The surface this binder covers is formed by helices of FliJ, a flagellar export protein from Simiduia. It mixes polar glutamine and glutamate side chains with aromatic and aliphatic ones. The binder is a nanobody of 113 residues, numbered sequentially along its chain and not by an antibody scheme. All structures and binding changes described here come from computer prediction, not from experiment.

Target sequence: MSMRLKRAELVIRLARRKEDQASSLLRQWRERVENQRQQLSELESYQGSFHSRPLGAQPIQSLITESAFLTQLSQVVDEQRQRLAQMEHQYQLYVGHWQTLHKRRQLLDEHRDRVALDENQRLDKQWDKLCDELSMAAFSAKK

Starting nanobody: DVQLVESGGGLVQPGGSLRLSCAASESNVRFRNMAWYRQGPGEQRELVAVILVPDLTNYADSVKGRFTISRDNAKNMVYLLMSNLRPEDTAVYYCNRVRGGPWGQGTQVTVSS

Modelled complex:
Amino acid sequence: MSMRLKRAELVIRLARRKEDQASSLLRQWRERVENQRQQLSELESYQGSFHSRPLGAQPIQSLITESAFLTQLSQVVDEQRQRLAQMEHQYQLYVGHWQTLHKRRQLLDEHRDRVALDENQRLDKQWDKLCDELSMAAFSAKK
Amino acid sequence: DVQLVESGGGLVQPGGSLRLSCAASESNVRFRNMAWYRQGPGEQRELVAVILVPDLTNYADSVKGRFTISRDNAKNMVYLLMSNLRPEDTAVYYCNRVRGGPWGQGTQVTVSS
């Protein structure tokens, strides 16, 4: 194996390592996003339970206290929605980073393939030249 | 799938205090929006307290000022500190997610002179 081919393979090994690290980070971040999405769904479901309650005769103080809580709940839901949107944006940035590393590795694979092809062609030409020299030597010896 | 385990109940005199604990059976599962419920003799299960992210709490009117819900995120535990207990607080207490789900065995609280 030529020095060029050995160097090409070492560079690919490093690029695969970086790509694998990025893939691992994506899996961890996807889990975090999914957990946040579930948490928000629980809050929205809880919030929704107040809309479906039957109306009835309630003391004024109970209605005032519940309204303050529902205002706070709405603020929490909004904050969690914003957090989820930020997390989803960050996830997309990690996807872009992985894509860059993936494309770089693919280009390195293509380079390694070209180096390997060039090396095989060079060896084939050396073999063909040797065969021609041996045939020429055999022909001359008849003479 | 995940079991919730309640503990800390017991027999206590009126005016007494107890702290209930709730743990998930699997340490890798985190419940963030949690609640305590109770079911008295011959009664339907009722919501007692909620703790929502990040730290928003709410209480049933009947326990407001006497009960405190809290959690320890490092231990993945939810607590209910009950103070100034009354006989009407006698019930089996359960923890669960605020939207409900599979119920555990609960922990019995009995307030009797």

In the starting model, the binder's CDR1 meets target Gln39 and Leu43, and CDR3 lies against Glu42 and Tyr46. CDR2 stretches from these residues across to target Phe69, Gln72, Leu73, Val76 and Gln80. Each mutant is built on, and compared with, the best design so far, called the template. Substitutions always refer to the nanobody.

Asn33→Leu + Leu56→Arg + Arg99→Tyr, spanning all three CDRs, is predicted to be severely damaging. In the template, Asn33 hydrogen-bonds to the backbone of target Gln39, Leu56 rests on Phe69, Gln72, Leu73 and Val76, and Arg99 lies against Glu42. The mutant cannot be placed reliably on the target. Removing a hydrogen-bonding amide and putting a charge on a greasy patch are both plausible causes, but they cannot be separated here.

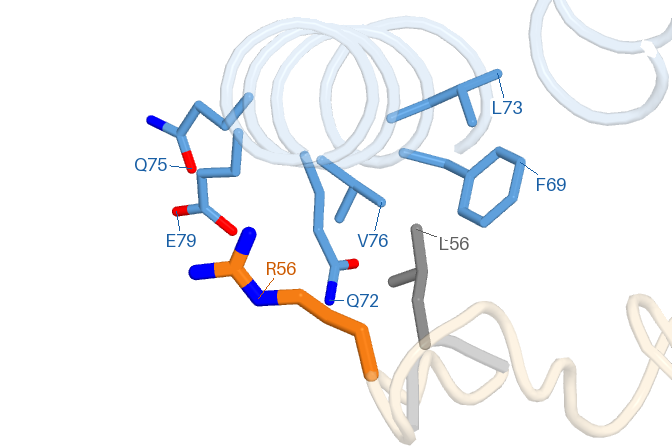
Leu56→Arg near target Phe69, Gln72, Leu73 and Val76, with the old side chain in gray, the new one in orange and target residues in blue. These views use one predicted model apiece and draw its polar contacts as dashes; some don't hold up in repeat predictions, and the text doesn't count them.

Leu56→Phe + Arg99→Gly ranks far worse, again without a dependable binding geometry. The first substitution brings a larger, stiffer side chain to the patch around target Phe69. The second removes the side chain that met Glu42 and may loosen CDR3. Either could contribute.

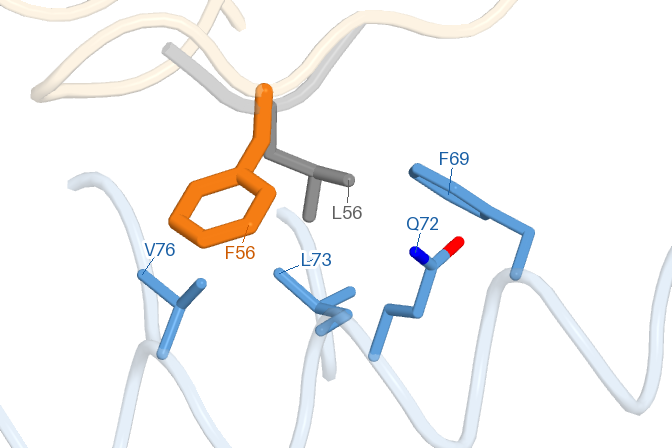
Leu56→Phe beside target Phe69, Gln72, Leu73 and Val76, with the mutant overlaid on the template's pose.

With Val53→Pro + Val98→Leu, the modelled interface improves. In CDR3, valine reached only target Tyr46, while the longer leucine also covers Glu42 and Leu43. In CDR2, proline trades valine's packing on Gln39, Leu43 and Gln80 for light contact with Val76 and Gln80, and binder Asn58 gains a hydrogen bond to Tyr46. Fuller packing and a stiffer loop may both help. The pair becomes the template.

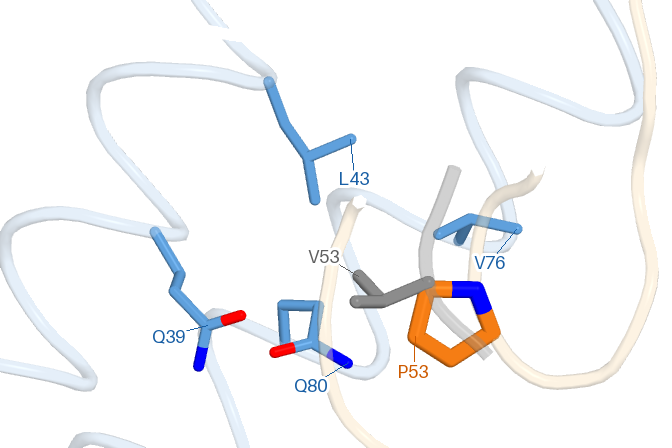
Val53→Pro among target Gln39, Leu43, Val76 and Gln80.

Arg97→His in CDR3 leaves the ranking essentially unchanged. Arg97 forms a salt bridge with target Glu42 in the starting model, but in this template it only grazes Gln38 and Glu42. Histidine also brushes Glu42, and binder Arg32 picks up a hydrogen bond to Gln39. A full positive charge seems dispensable here, though with no gain the arginine stays.

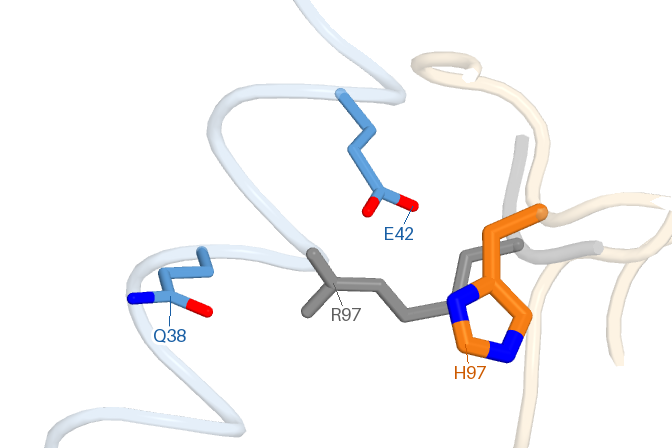
Arg97→His next to target Gln38 and Glu42.

Leu98→Phe is disfavored by the calculation. The ring keeps contact with target Tyr46 but gives up leucine's reach to Glu42 and Leu43. Binder Arg99 finds Ser45 and Tyr46, while Asn33 loses its hydrogen bonds to Gln39 and Glu42, and Val50 comes off Tyr46. The bulkier ring appears to unsettle its neighbors, so leucine is retained.

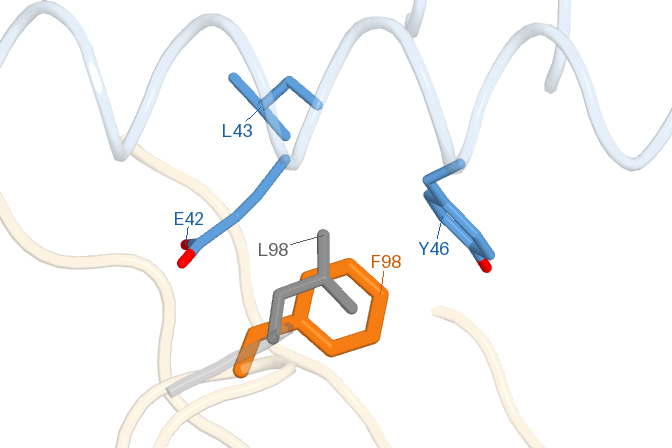
Leu98→Phe with target Glu42, Leu43 and Tyr46.

Phe31→Tyr in CDR1 is predicted to be tolerated, with no real gain. Phenylalanine skims target Gln39 and Arg83, and tyrosine makes a backbone hydrogen bond to Gln39. That bond does not use the added hydroxyl, which suggests the side chain matters little. The template stands.

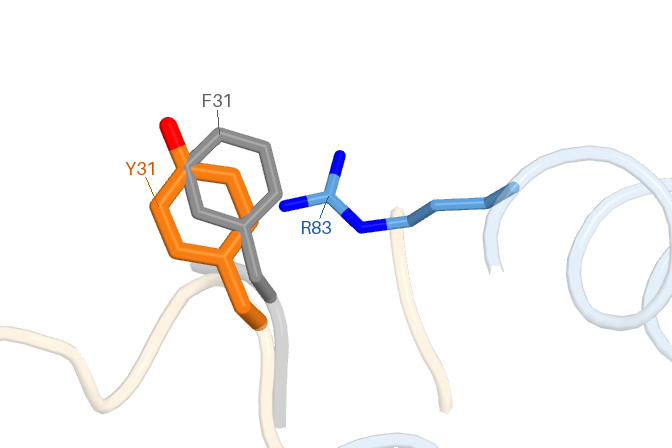
Phe31→Tyr near target Arg83.

Phe31→Tyr + Pro53→Gln + Leu56→Val ranks level with the template and is not adopted. Tyr31 stays marginal, while Gln53 turns proline's light touch into a hydrogen bond with target Gln80. Val56 still sits on Phe69 and Gln72, exchanging Leu73 for Val76, and binder Leu52 reaches Phe69. Meanwhile Asn33 loses its contacts with Gln39, Glu42 and Leu43, so gains and losses may cancel.

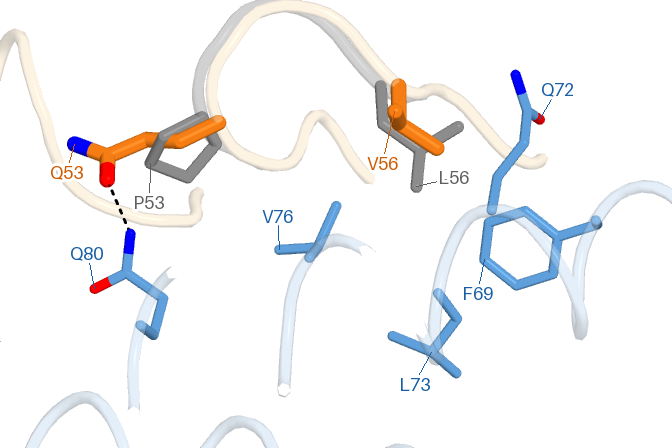
Leu56→Val and Pro53→Gln facing target Phe69, Gln72, Leu73, Val76 and Gln80.

Leu56→Phe, now on its own, is inferior by the score. Like valine, the ring touches target Phe69, Gln72 and Val76 in place of Leu73, so its own contacts do not explain the drop. Elsewhere, binder Leu52 meets Val76, and Asn33 leaves Glu42 and Leu43 and bonds to Gln80. The patch probably accommodates a compact aliphatic group more easily than a ring. Leu56 remains.

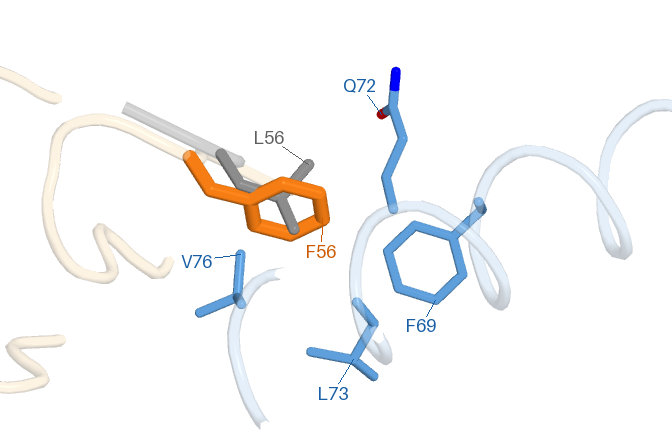
Leu56→Phe against target Phe69, Gln72, Leu73 and Val76.

Phe31→Asn + Leu56→Val + Arg97→Lys is neutral in the calculation. Asn31 makes a backbone hydrogen bond to target Gln39, Val56 again covers Phe69, Gln72 and Val76, and Lys97 is as loosely engaged with Gln38 and Glu42 as arginine was. Binder Asn33 loses its bond to Glu42. Valine again looks acceptable at 56, but none of these substitutions is kept.

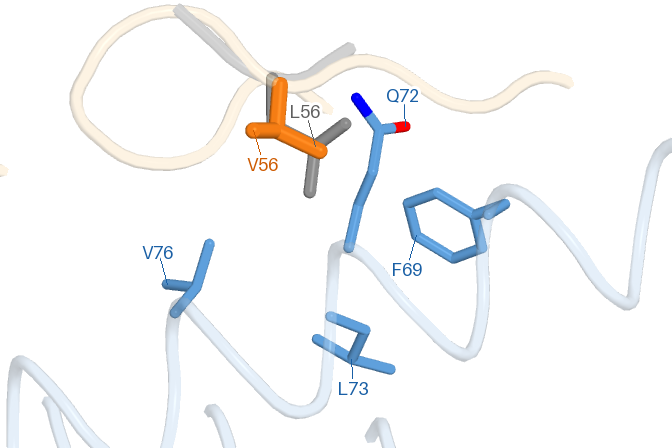
Leu56→Val beside target Phe69, Gln72, Leu73 and Val76.

Arg99→Gln in CDR3 is predicted to be advantageous. Arginine lay against target Glu42, whereas glutamine makes only glancing contact with Glu42, Ser45 and Tyr46. The contacts do not account for the gain, although a shorter, neutral polar side chain may be easier to fit at this edge. Gln99 joins the template.

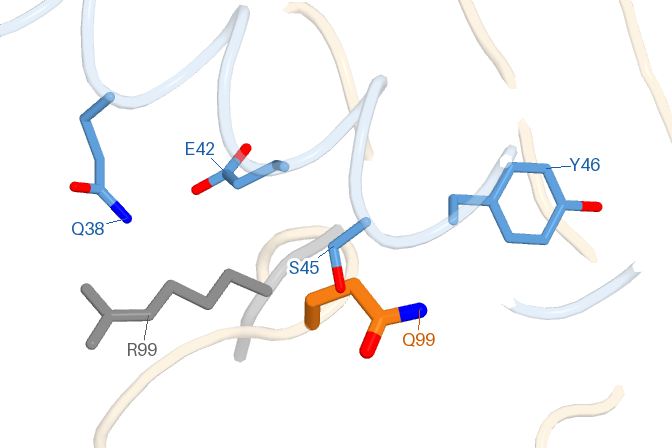
Arg99→Gln near target Gln38, Glu42, Ser45 and Tyr46.

Phe31→Met + Arg32→Thr makes no appreciable difference to the ranking. Both original CDR1 residues only brush target Gln39. Methionine has no consistent partner, while threonine packs against Gln39 and hydrogen-bonds to it. A new bond is evidently no guarantee of a better prediction, and the template is unchanged.

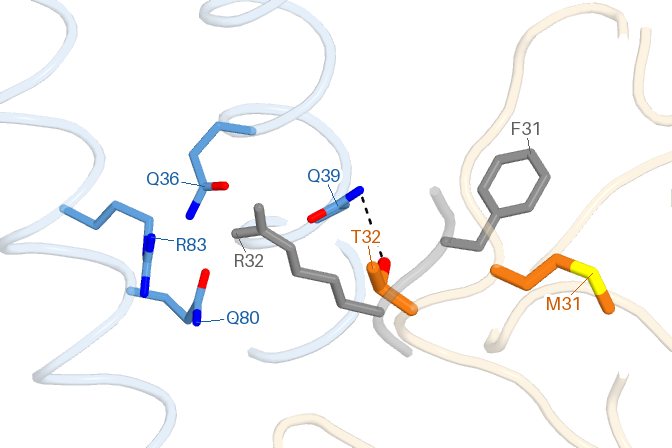
Arg32→Thr and Phe31→Met with target Gln36, Gln39, Gln80 and Arg83.

Phe31→Tyr, tested alone in the Gln99 template, is once more tolerated without benefit. As before, a faint contact with target Gln39 becomes a backbone hydrogen bond, which requires no particular side chain. It is not retained from this mutant.

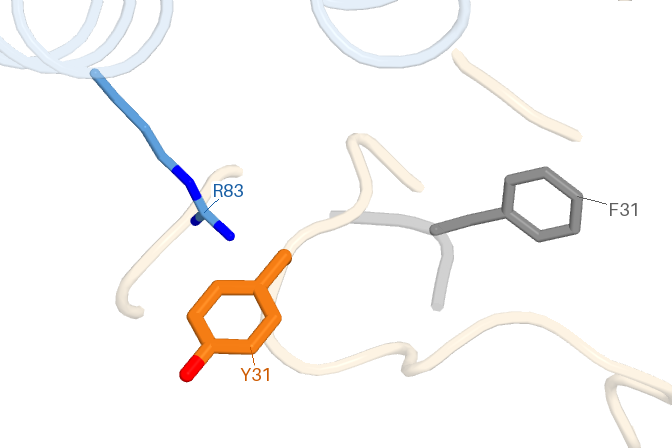
Phe31→Tyr near target Arg83, with the previous binder overlaid on the new pose.

Phe31→Tyr + Arg32→Lys + Pro54→Gly is favored by the calculation. Tyr31 remains at the fringe of target Gln39, while Lys32 replaces arginine's slight contact with a backbone hydrogen bond to that residue. Position 54 has no stable target contact before or after, yet neighboring Pro53 now settles onto Leu43, Val76 and Gln80. Glycine may free CDR2 to seat that proline. Since Tyr31 alone was neutral, the gain probably involves Lys32, Gly54 or the combination. All three enter the template.

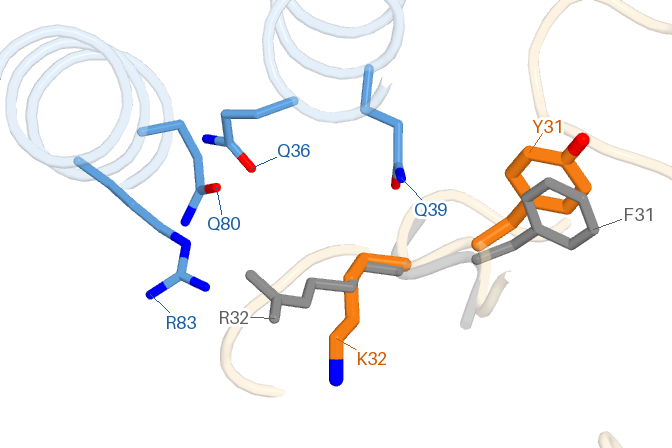
Arg32→Lys and Phe31→Tyr with target Gln36, Gln39, Gln80 and Arg83.

The modelled interface deteriorates sharply with Arg30→Gln + Leu52→Arg + Leu56→Ser, and no convincing complex emerges. In the template, Arg30 of CDR1 bonds to target Gln39 through its backbone, Leu52 of CDR2 covers Leu43 and Tyr46, and Leu56 covers the Phe69 patch. Replacing these leucines with a charged and a small polar residue likely strips away the central hydrophobic contact, though no substitution is isolated.

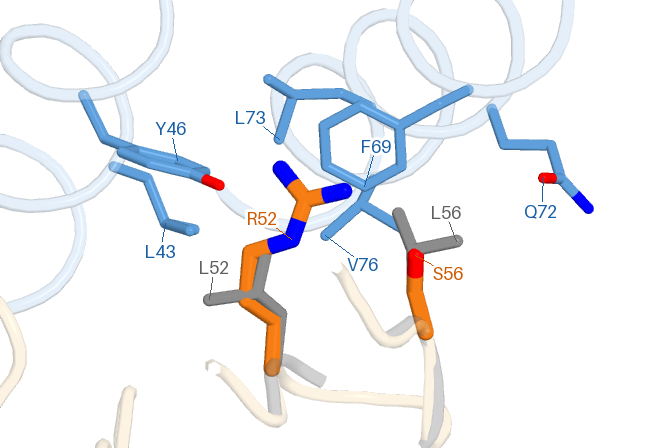
Leu52→Arg and Leu56→Ser near target Leu43, Tyr46, Phe69, Leu73 and Val76, with the mutant overlaid on the template's pose.

Pro53→Trp + Leu56→His + Leu98→Arg is strongly disfavored, and its placement is too uncertain to read contacts from. Tryptophan is much larger than the proline nestled against target Leu43, Val76 and Gln80. Histidine brings a polar ring to the Phe69 patch, and arginine puts a charge where leucine met Tyr46. Crowding and lost hydrophobic packing could share the blame.

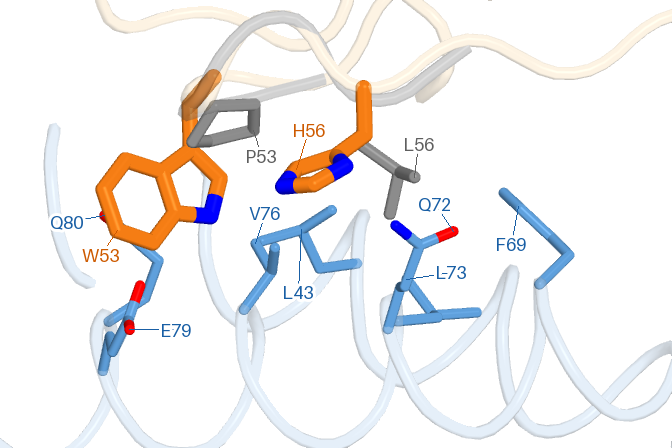
Pro53→Trp and Leu56→His near target Leu43, Phe69, Leu73, Val76 and Gln80, with the mutant overlaid on the template's pose.

Asn33→Met + Leu52→Thr ranks much worse, and the nanobody shifts on the target. Asn33 bonded to Gln39 and Glu42 and touched Leu43, but methionine lands on Phe69, Leu73 and Val76. Position 52 leaves Leu43 and Tyr46, with threonine contacting Phe69 and hydrogen-bonding to Gln72. Binder Lys32 loses Gln39, and Pro53 loses Val76 and Gln80. Together, the original residues seem to hold the binder in register.

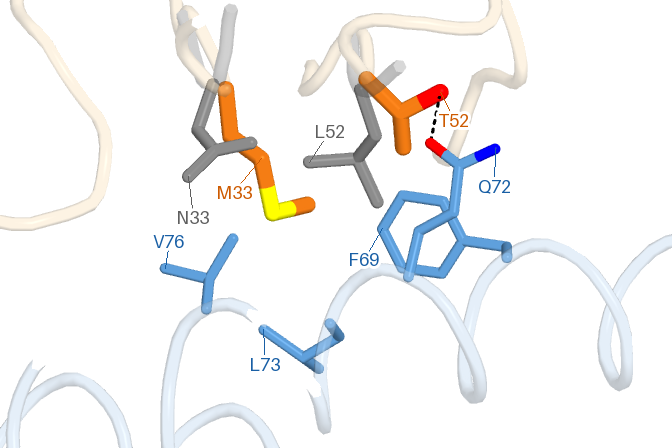
Asn33→Met and Leu52→Thr with target Phe69, Gln72, Leu73 and Val76, with the previous binder overlaid on the new pose.

Asn33→Tyr is predicted to be damaging. Tyrosine lies across target Gln39, Glu42 and Leu43 and still bonds to Glu42, but the hydrogen bond to the Gln39 backbone disappears. Binder Leu52 moves from Tyr46 toward Phe69, Pro53 loses Leu43, and Arg97 leans on Glu42. The large ring probably displaces CDR2 where the small amide fits, so Asn33 stays.

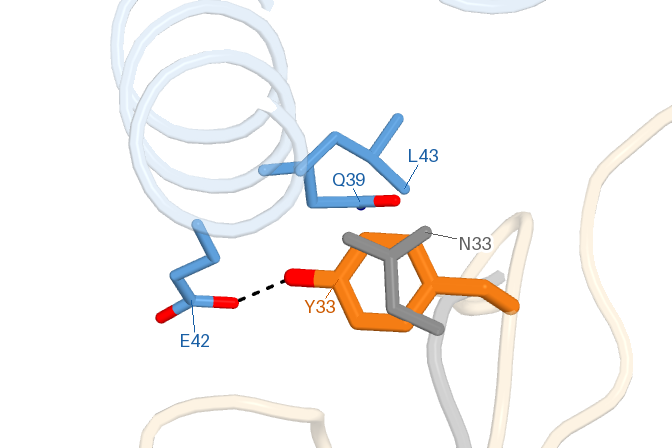
Asn33→Tyr against target Gln39, Glu42 and Leu43.

The best design overall carries Phe31→Tyr + Arg32→Lys + Val53→Pro + Pro54→Gly + Val98→Leu + Arg99→Gln. It ranks far better than the starting nanobody, although its predicted interface is only moderately confident.

Final nanobody: DVQLVESGGGLVQPGGSLRLSCAASESNVRYKNMAWYRQGPGEQRELVAVILPGDLTNYADSVKGRFTISRDNAKNMVYLLMSNLRPEDTAVYYCNRLQGGPWGQGTQVTVSS

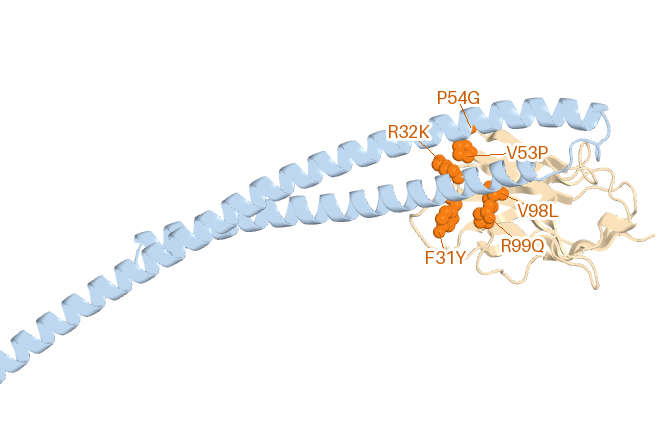
The whole final complex, with the target in pale blue, the binder in pale orange and side chains that differ from the start as orange spheres.

Against this face of FliJ, the predictions favor compact hydrophobic side chains beside a few well-placed polar groups. Binder Leu52 covers target Leu43 and Tyr46, with Val50 and Leu98 also on Tyr46, and Pro53 meets Leu43, Val76 and Gln80. The patch of Phe69, Gln72, Leu73 and Val76 suits leucine at 56, with valine tolerated in combination. Pro53 and Leu98 were introduced together, as were Lys32 and Gly54, so their individual worth is uncertain.

On the polar side, the models favor the small amide of Asn33 for target Gln39 and Glu42, supported by backbone bonds from binder residues 30 and 32 to Gln39 and by Asn58 bonding to Tyr46. Glutamine is preferred to arginine at 99. Position 31 is permissive, and so is 97, despite its salt bridge to Glu42 in the final model. The calculations argue against aromatic rings at 33, 56 and 98 and, on the weaker evidence of combined mutants, against charged or polar replacements for the leucines at 52, 56 and 98.